User: The target is a cupin domain-containing protein from Ideonella sp., and the binder is an antibody Fv, numbered sequentially along each chain.
Target: MSQATPAVIRFDPAPAAAPEIDHPRPERREVGDPERRTWVLYDNAAEGLATGIWECDPGQWKIEFGPREHEYFIVLDGLCRVHDAAGRVESFGPGQAVFLPPNFKGSFEVVERMRKHFVIVER
Starting binder, heavy (H:) and light (L:) chains: VH: EVQLVESGGGLVQPGGSLRLSCAASGFAWIITQLDWVRQAPGKGLEWVADVDPRRLKTIYNQRFKGRFTLSVDRSKNTLYLQMNSLRAEDTAVYYCARAHYDSSAFNYWGQGTLVTVSS VL: DIQMTQSPSSLSASVGDRVTITCKASQDIEKYLAWYQQKPGKAPKLLIYSASKLQTGVPSRFSGSGSGTDFTLTISSLQPEDFATYYCQQDYSRSLTFGQGTKVEIK

Predicted starting complex, target first:
């Protein structure tokens, strides 16, 4: 009677692992040169699913989602804005959730250094 | 652990074709850019092409004039380089390299696969 | 394409020497520059990214500096394992380009 069971993965507010760090590329950068910090806590490439913790310093850059790309995130701290192709702007603060659909084209703005928990699916 | 293993190199005659493979493992695909970089014997490094496997967006070094094509099988984390109309100057070790998505630098490299183009 | 020019092409040095290698870009690349070490028969190894940030696991005797068009890699006290060829690389725009390399040889 010996069974290994799958364990849940905690989204630890202070992850022990170092994050992977990047910046928006110059051609997509609109405001600042923000450092982005990513902790991928679960990744299943075959199913096109990943989830984790993300932090970003203030800045703004263009984003364009693919035809099969989906993102859900919830803001834990800070403030962001999502700009769409029609010029509409939505703001999101702590406790507010966002879904970015396939083919979304616009900009992501970090107004105050923020943290989000994300789930990305690309089938 | 991140691993990149190239295969498919060998001897080919000028005008021939060859497909290289890069089997990749141990990284999160959503934060990864995969590249081919080559090095001719005794020469420096030359960037060939890359792909963002999340969005399947490919960018090529224009020096190759459409002779090389990237593709990716995300379910197997495998990057391919199809090389056509090969020339003697394409003789090189071909490296698969990984950069963090939007990062500037290749933090993981395979050991390379040798392509020799000669009569 | 952005041309990357390294100086010198080669140098001879002794263990314990301070070694400086420079890299010039043909246009402003801000801080989007990386440095690599390559030993014969081996793949390149990342040393420095974003001009001055040390890659995890790289000894602190390596340092990078510069921004814009002029960049420097410094080895503060050369060790026997540091005899290799060093390349700079810009990641400001595609096509990505490398310097021609600097071979550091034992004196």
């Amino acid at each position: 009677m010996s069974q290994a069971t799958p364990a849940v993965i905690r989204f630890d507010p202070a992850p022990a692992a170092a994050p992977e760090i990047d910046h928006p590329r110059p051609e997509r950068r609109e405001v600042g040169d923000p450092e982005r910090r990513t902790w991928v806590l679960y990744d299943n490439a075959a199913e096109g699913l990943a989830t984790g913790i993300w932090e970003c310093d203030p800045g703004q850059w263009k984003i364009e989602f693919g035809p099969r790309e989906h993102e859900y995130f919830i803001v834990l701290d800070g403030l962001c804005r999502v700009h769409d192709a029609a010029g509409r702007v939505e703001s999101f603060g702590p406790g507010q959730a966002v879904f970015l659909p396939p083919n979304f084209k616009g900009s992501f703005e970090v107004v105050e250094r923020m943290r989000k928990h994300f789930v990305i699916v690309e089938r | 652990e991140v691993q990149l293993v190239e295969s498919g190199g060998g001897l080919v005659q000028p005008g021939g074709s060859l497909r290289l493979s890069c089997a990749a493992s141990g990284f999160a695909w959503i934060i990864t850019q995969l590249d081919w970089v080559r090095q001719a014997p005794g020469k420096g490094l030359e960037w060939v092409a890359d792909v963002d496997p999340r969005r399947l967006k490919t960018i090529y070094n224009q020096r190759f004039k459409g002779r090389f094509t990237l593709s990716v099988d995300r379910s197997k984390n495998t990057l391919y380089l199809q090389m056509n109309s090969l020339r003697a100057e394409d003789t090189a070790v071909y490296y698969c390299a990984r950069a963090h998505y939007d990062s500037s630098a290749f933090n993981y490299w395979g050991q390379g696969t040798l392509v020799t183009v000669s009569s | 394409d952005i041309q990357m020019t390294q100086s010198p092409s080669s140098l001879s040095a002794s263990v314990g020497d301070r070694v400086t290698i420079t890299c010039k870009a043909s246009q402003d690349i801000e801080k989007y520059l990386a440095w690599y070490q390559q030993k014969p028969g081996k793949a390149p190894k990342l040393l420095i990214y974003s001009a001055s940030k040390l890659q995890t696991g790289v000894p602190s005797r390596f340092s990078g500096s510069g921004s814009g068009t002029d960049f420097t890699l410094t080895i503060s006290s050369l060790q026997p394992e540091d005899f290799a060829t060093y390349y700079c690389q810009q990641d400001y725009s595609r096509s990505l380009t490398f310097g021609q390399g600097t071979k550091v040889e034992i004196k």
Structures and outcomes alike are computed, not measured: each mutation's effect is inferred from how a structure prediction model rates the interface. First, H:Q33A in CDR-H1 with L:Y92E in CDR-L3. Answer with up, down, or flat: how does this design affect predicted binding?

Expert: Down, and by a wide margin in the prediction, so the starting design remains the parent. H:Gln33 is only marginally near the target's Arg25, while L:Tyr92 packs against the target's Pro26. Neither H:Ala33 nor L:Glu92 is placed with confidence. A likely factor is that a charged Glu is a poor substitute for an aromatic ring against proline, though the two mutations aren't separated.

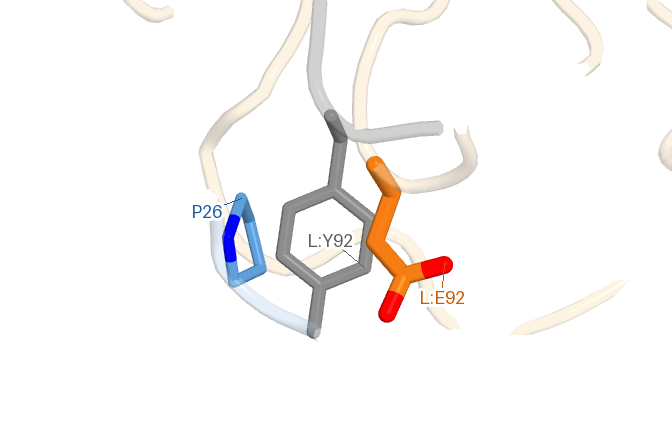
L:Y92E beside the target's Pro26, with the old side chain gray, the new one orange and the target blue. In every panel, a dashed line is a polar contact in that particular model; the description keeps to bonds found in a majority of the models.

User: Next, H:R54L in CDR-H2 and H:H100F in CDR-H3. Does this pair improve predicted binding, or is it a liability?

Expert: It improves predicted binding by a large step, and this design becomes the parent. H:Arg54 forms salt bridges with the target's Glu69 and Glu71; H:Leu54 gives those up and packs on the target's Glu122. H:His100 touches only the target's Glu20, by packing and a hydrogen bond, whereas H:Phe100 packs across Glu20, Asp22, Thr38 and Val40. The broader nonpolar contact from Phe probably helps, but the pair is tested together, so the gain can't be assigned to either.

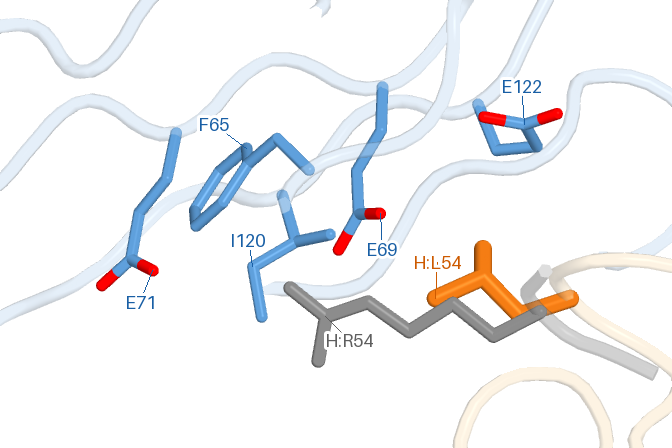
H:R54L near the target's Phe65, Glu69, Glu71, Ile120 and Glu122.

User: Take H:F100K on that parent, with L:T56F in CDR-L2. Would it be expected to raise or lower binding to the target?

Expert: Lower it, most likely, and by a lot; the parent stays. H:Phe100 packs on the target's Glu20, Asp22, Thr38 and Val40, but H:Lys100 has no reliable position there. L:Thr56 sits at the fringe, near the target's Ala18, and L:Phe56 isn't confidently placed either. Lys could in principle pair with Glu20 or Asp22, yet the model shows no such contact. Losing the aromatic packing is the plausible reason.

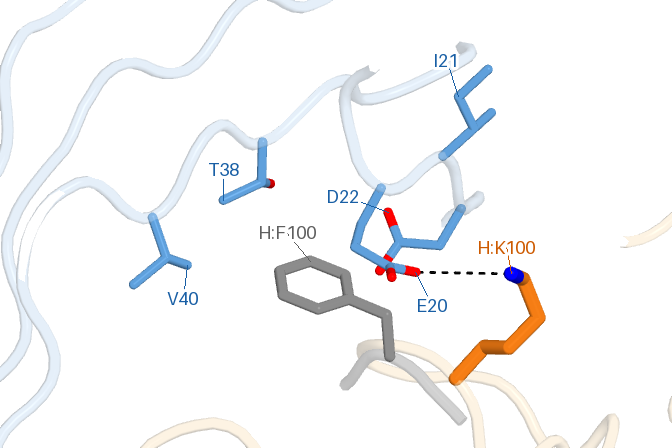
H:F100K near the target's Glu20, Ile21, Asp22, Thr38 and Val40.

User: What verdict would you give H:F27M in CDR-H1, H:R98E in CDR-H3 and L:Y49S in the light-chain framework, for binding the target?

Expert: Unfavourable; predicted binding goes down, and the parent stays. H:Arg98 has a salt bridge with the target's Glu20, and H:Glu98 has no steady contact. L:Tyr49 packs on the target's Ile21, and L:Ser49 loses that too. H:Met27 does gain packing on Glu20, where H:Phe27 only grazes Asp43. Putting a negative charge at 98, opposite a negative Glu20, is a likely part of the problem, but three mutations share the result.

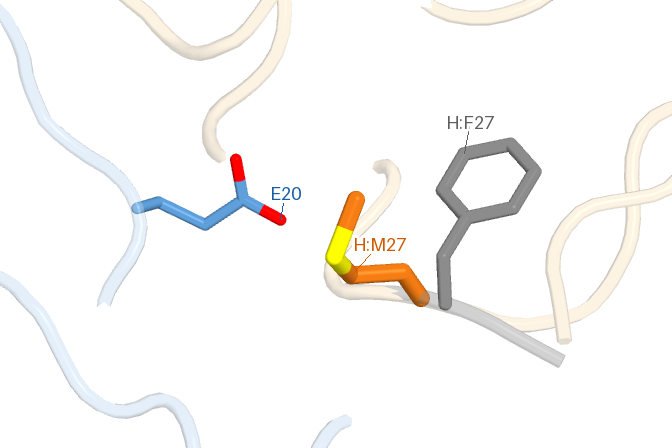
H:F27M near the target's Glu20.

User: Does the design with H:A28I in CDR-H1, H:Y101F in CDR-H3 and L:Y49M represent an improvement in predicted binding?

Expert: No; predicted binding is neither better nor worse, and the parent stays. H:Ala28 packs on the target's Val40, while H:Ile28 shifts to Asp43. H:Tyr101 is only near Asp22 and Arg36, and H:Phe101 packs on Arg36. L:Met49 keeps just a light touch on Ile21, where L:Tyr49 packs. These small gains and losses may simply offset one another.

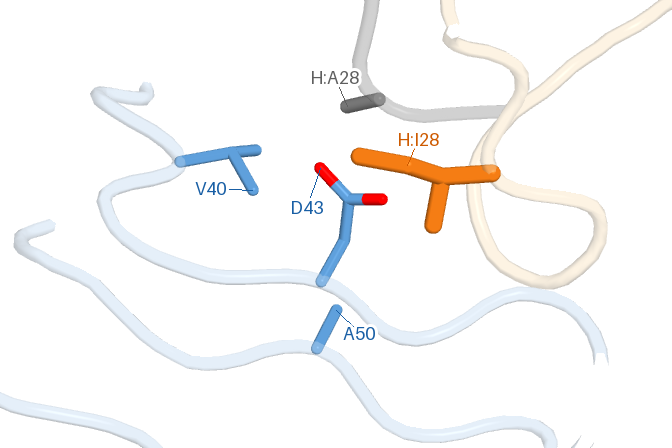
H:A28I near the target's Val40, Asp43 and Ala50.

User: Answer with up, down, or flat: how do H:I31L in CDR-H1 and L:K31R in CDR-L1 affect predicted binding?

Expert: Flat, according to the model, so the parent is unchanged. H:Ile31 packs on the target's Val40 and Ala50; H:Leu31 packs on Ala50 and Phe118. L:Lys31 and L:Arg31 both form a salt bridge with the target's Asp33. Each mutation keeps the character of its side chain, greasy for greasy and positive for positive, which fits the small effect.

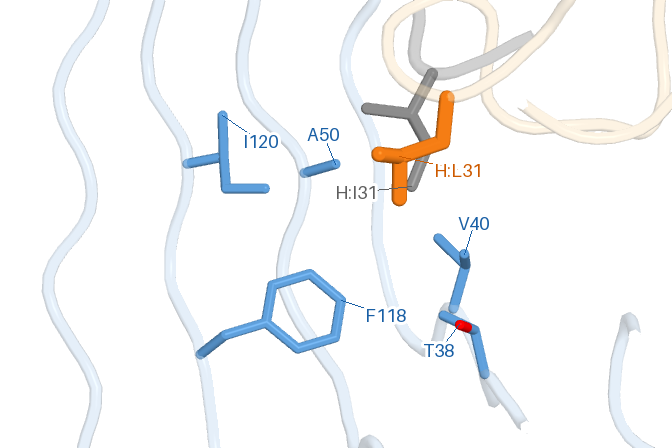
H:I31L near the target's Thr38, Val40, Ala50, Phe118 and Ile120.

User: Does H:R98F, paired with L:R94Y in CDR-L3, improve predicted binding, or is it a liability?

Expert: It's a liability, a large one by prediction, and the parent stays. H:Arg98 loses its salt bridge with the target's Glu20, and H:Phe98 finds no steady contact in its place. L:Arg94 packs on the target's Arg25 despite their like charges; L:Tyr94 still packs there without the charge clash. The lost ion pair at 98 is therefore the more visible cost, though the mutations aren't tested apart.

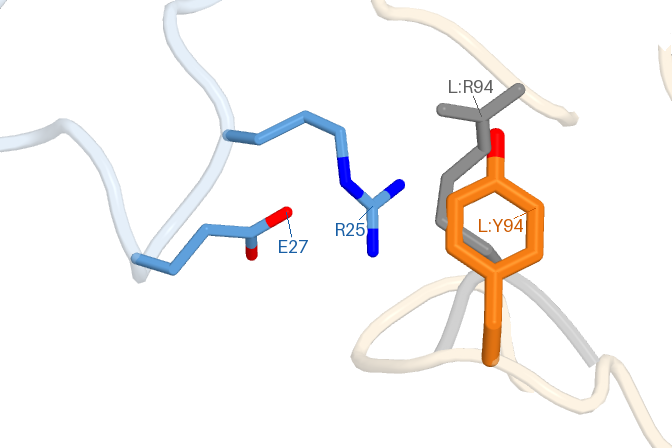
L:R94Y near the target's Arg25 and Glu27.

User: Now H:I31L again, this time with H:Y101G. Relative to the parent, would it be expected to raise or lower binding?

Expert: Raise it, most likely, and this design becomes the new parent. H:Leu31 again trades the target's Val40 for Phe118 while keeping Ala50. H:Tyr101 is only near Asp22 and Arg36, and H:Gly101 stays near Asp22 alone. The same H:I31L is flat alongside L:K31R, so H:Y101G may matter, but the contacts don't show how.

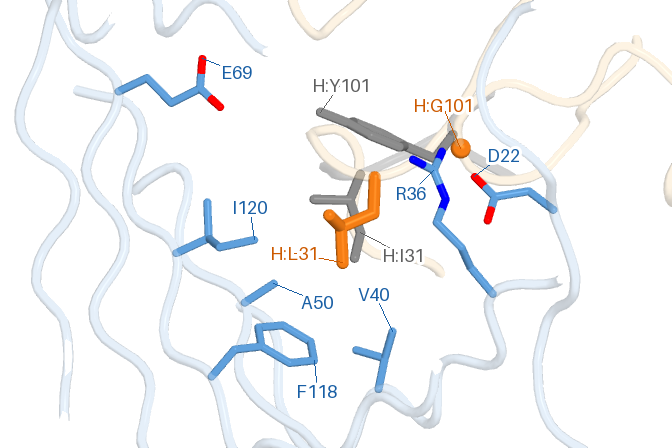
H:I31L and H:Y101G near the target's Asp22, Arg36, Val40, Ala50, Glu69, Phe118 and Ile120.

User: What verdict would you give H:W29F in CDR-H1 with H:P53V in CDR-H2?

Expert: Neutral; predicted binding is flat, and the parent stays. H:Trp29 packs on the target's Ala45. H:Phe29 does the same, and its backbone hydrogen-bonds to Asp43. H:Pro53 only skims Glu122, and H:Val53 has no steady contact. One aromatic replaces another at 29, and 53 has little to lose.

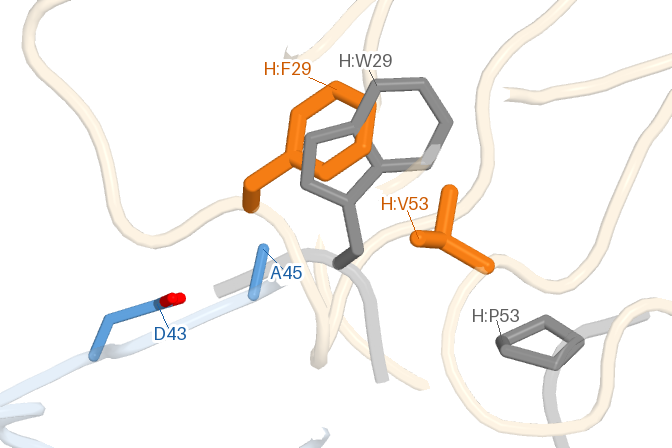
H:W29F and H:P53V, with the target's Asp43 and Ala45 drawn.

User: Does H:W29F with H:I30L, also in CDR-H1, and L:L96V in CDR-L3 represent an improvement in predicted binding?

Expert: No; it is neither better nor worse in the model, so the parent stays. H:Phe29 keeps its packing on the target's Ala45. H:Ile30 packs on Gly48, Leu49, Ala50 and Ile120, while H:Leu30 packs on Asp43, Ala45, Gly48 and Leu49. Position 96 of the light chain has no steady target contact either way. Leu and Ile are similar in size and greasiness, so a modest effect is unsurprising.

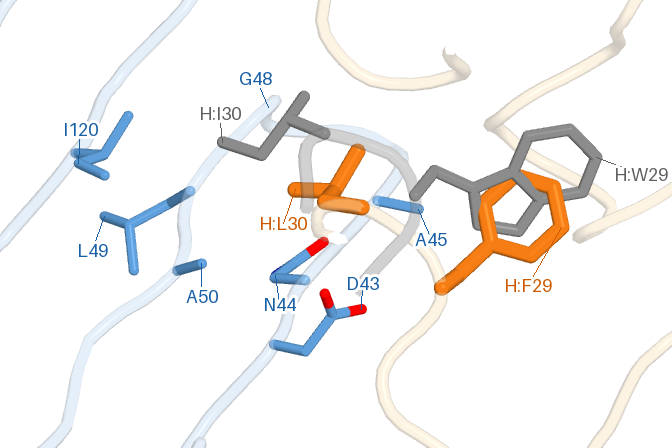
H:W29F and H:I30L near the target's Asp43, Asn44, Ala45, Gly48, Leu49, Ala50 and Ile120.

User: Turning to the light chain: L:E30N in CDR-L1 and L:K53D in CDR-L2. Up, down, or flat for predicted binding?

Expert: Down, so the parent stays. L:Glu30 has a salt bridge with the target's Arg29, and L:Asn30 barely reaches it. L:Lys53 has one with the target's Glu35, and L:Asp53 makes no steady contact. Asn is uncharged and Asp has the same sign as Glu35, so losing both ion pairs is a reasonable explanation, with no way to weigh one against the other.

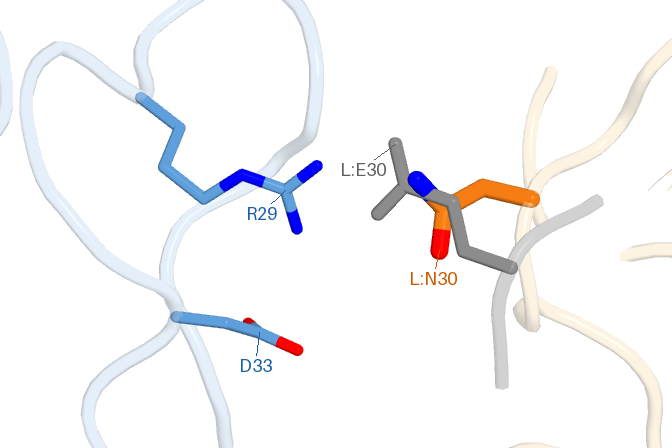
L:E30N near the target's Arg29 and Asp33.

User: Does H:F100Y, with H:P53N and L:S93Q in CDR-L3, improve predicted binding, or is it a liability?

Expert: Neither; it's predicted to be neutral, and the parent stays. H:Tyr100 packs on the same target residues as H:Phe100: Glu20, Asp22, Thr38 and Val40. H:Asn53 has no steady contact, and L:Gln93, like L:Ser93, only brushes Arg25. Tyr keeps the aromatic ring, which probably explains why so little changes.

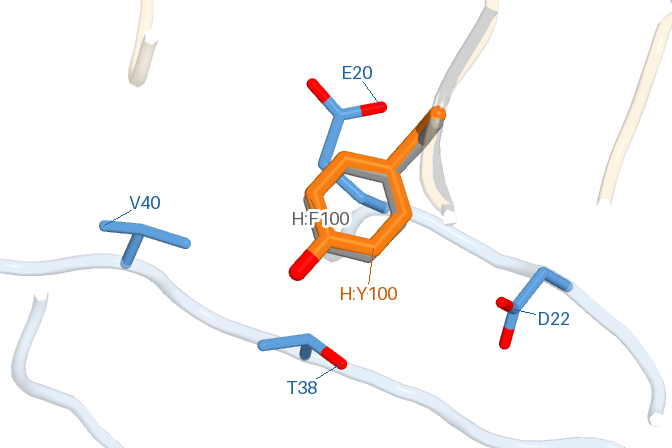
H:F100Y near the target's Glu20, Asp22, Thr38 and Val40.

User: H:W29F and H:I30L return, now with H:T32S in CDR-H1. Would this be expected to raise or lower binding?

Expert: Raise it, most likely; this design becomes the parent. H:Phe29 and H:Leu30 both hydrogen-bond through their backbones to the target's Asp43 and pack on Ala45, with H:Leu30 also on Gly48 and Leu49. Neither H:Thr32 nor H:Ser32 has a steady target contact. The first two mutations are flat alongside L:L96V, so the contacts don't settle where the gain comes from.

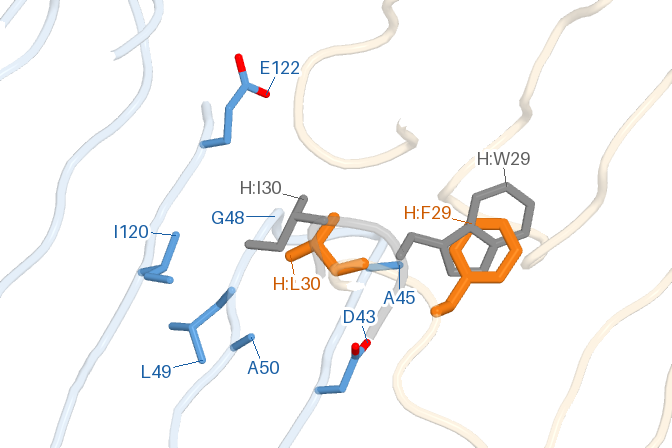
H:W29F and H:I30L near the target's Asp43, Ala45, Gly48, Leu49, Ala50, Ile120 and Glu122.

User: What verdict would you give H:F100L, L:E30L and L:S93G together?

Expert: Unfavourable; predicted binding goes down sharply, and the parent stays. H:Leu100 is left barely near the target's Asp22, without the wide packing of H:Phe100. L:Leu30 can't replace the salt bridge between L:Glu30 and Arg29, and L:Gly93 loses a marginal contact. Leu is greasy but not aromatic, so the missing ring may matter, alongside the lost charge at L:30.

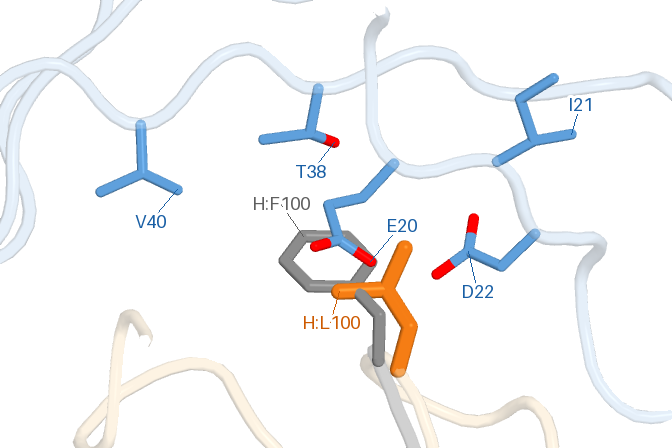
H:F100L near the target's Glu20, Ile21, Asp22, Thr38 and Val40.

User: Which design is best overall, and what does this target want from a binder?

Expert: The best is the parent that carries H:W29F, H:I30L, H:I31L, H:T32S, H:R54L, H:H100F and H:Y101G, with the light chain unchanged. It is predicted to be far better than the start.
Best design: VH: EVQLVESGGGLVQPGGSLRLSCAASGFAFLLSQLDWVRQAPGKGLEWVADVDPLRLKTIYNQRFKGRFTLSVDRSKNTLYLQMNSLRAEDTAVYYCARAFGDSSAFNYWGQGTLVTVSS VL: DIQMTQSPSSLSASVGDRVTITCKASQDIEKYLAWYQQKPGKAPKLLIYSASKLQTGVPSRFSGSGSGTDFTLTISSLQPEDFATYYCQQDYSRSLTFGQGTKVEIK

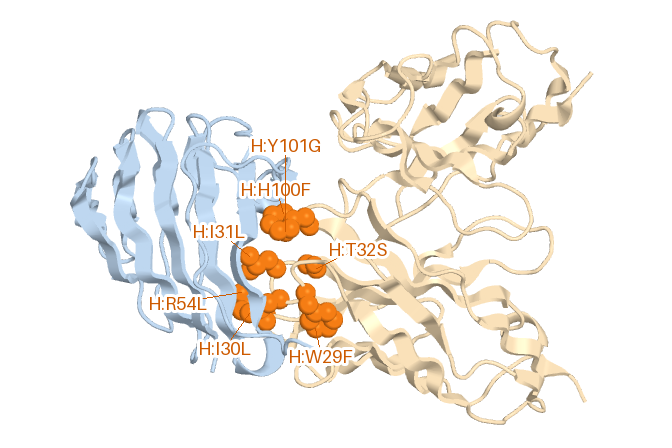
The whole complex, with the target pale blue, the binder pale orange and the side chains changed from the start as orange spheres.

The predictions favor an aromatic at H:100, over the target's Glu20, Asp22, Thr38 and Val40: Phe and Tyr look equivalent, while Lys and Leu appear only in much weaker designs. They favor Arg at H:98, facing Glu20; Glu and Phe there both come with losses. H:29 to H:31 suit nonpolar side chains against Ala45, Gly48 to Ala50 and Phe118, with Phe or Trp at 29 and Leu or Ile at 30 and 31. Leu at H:54 belongs to the largest gain, even at the cost of salt bridges, though it is never tested alone.

On the light chain, it seems best to keep Glu30 for Arg29, Lys53 for Glu35, a positive charge at 31 for Asp33, and Tyr92 on Pro26. What to avoid is removing or reversing a charge that is already paired, or giving up the ring at H:100. Most of these mutations are tested in company, so each lesson is a lean, not a proof.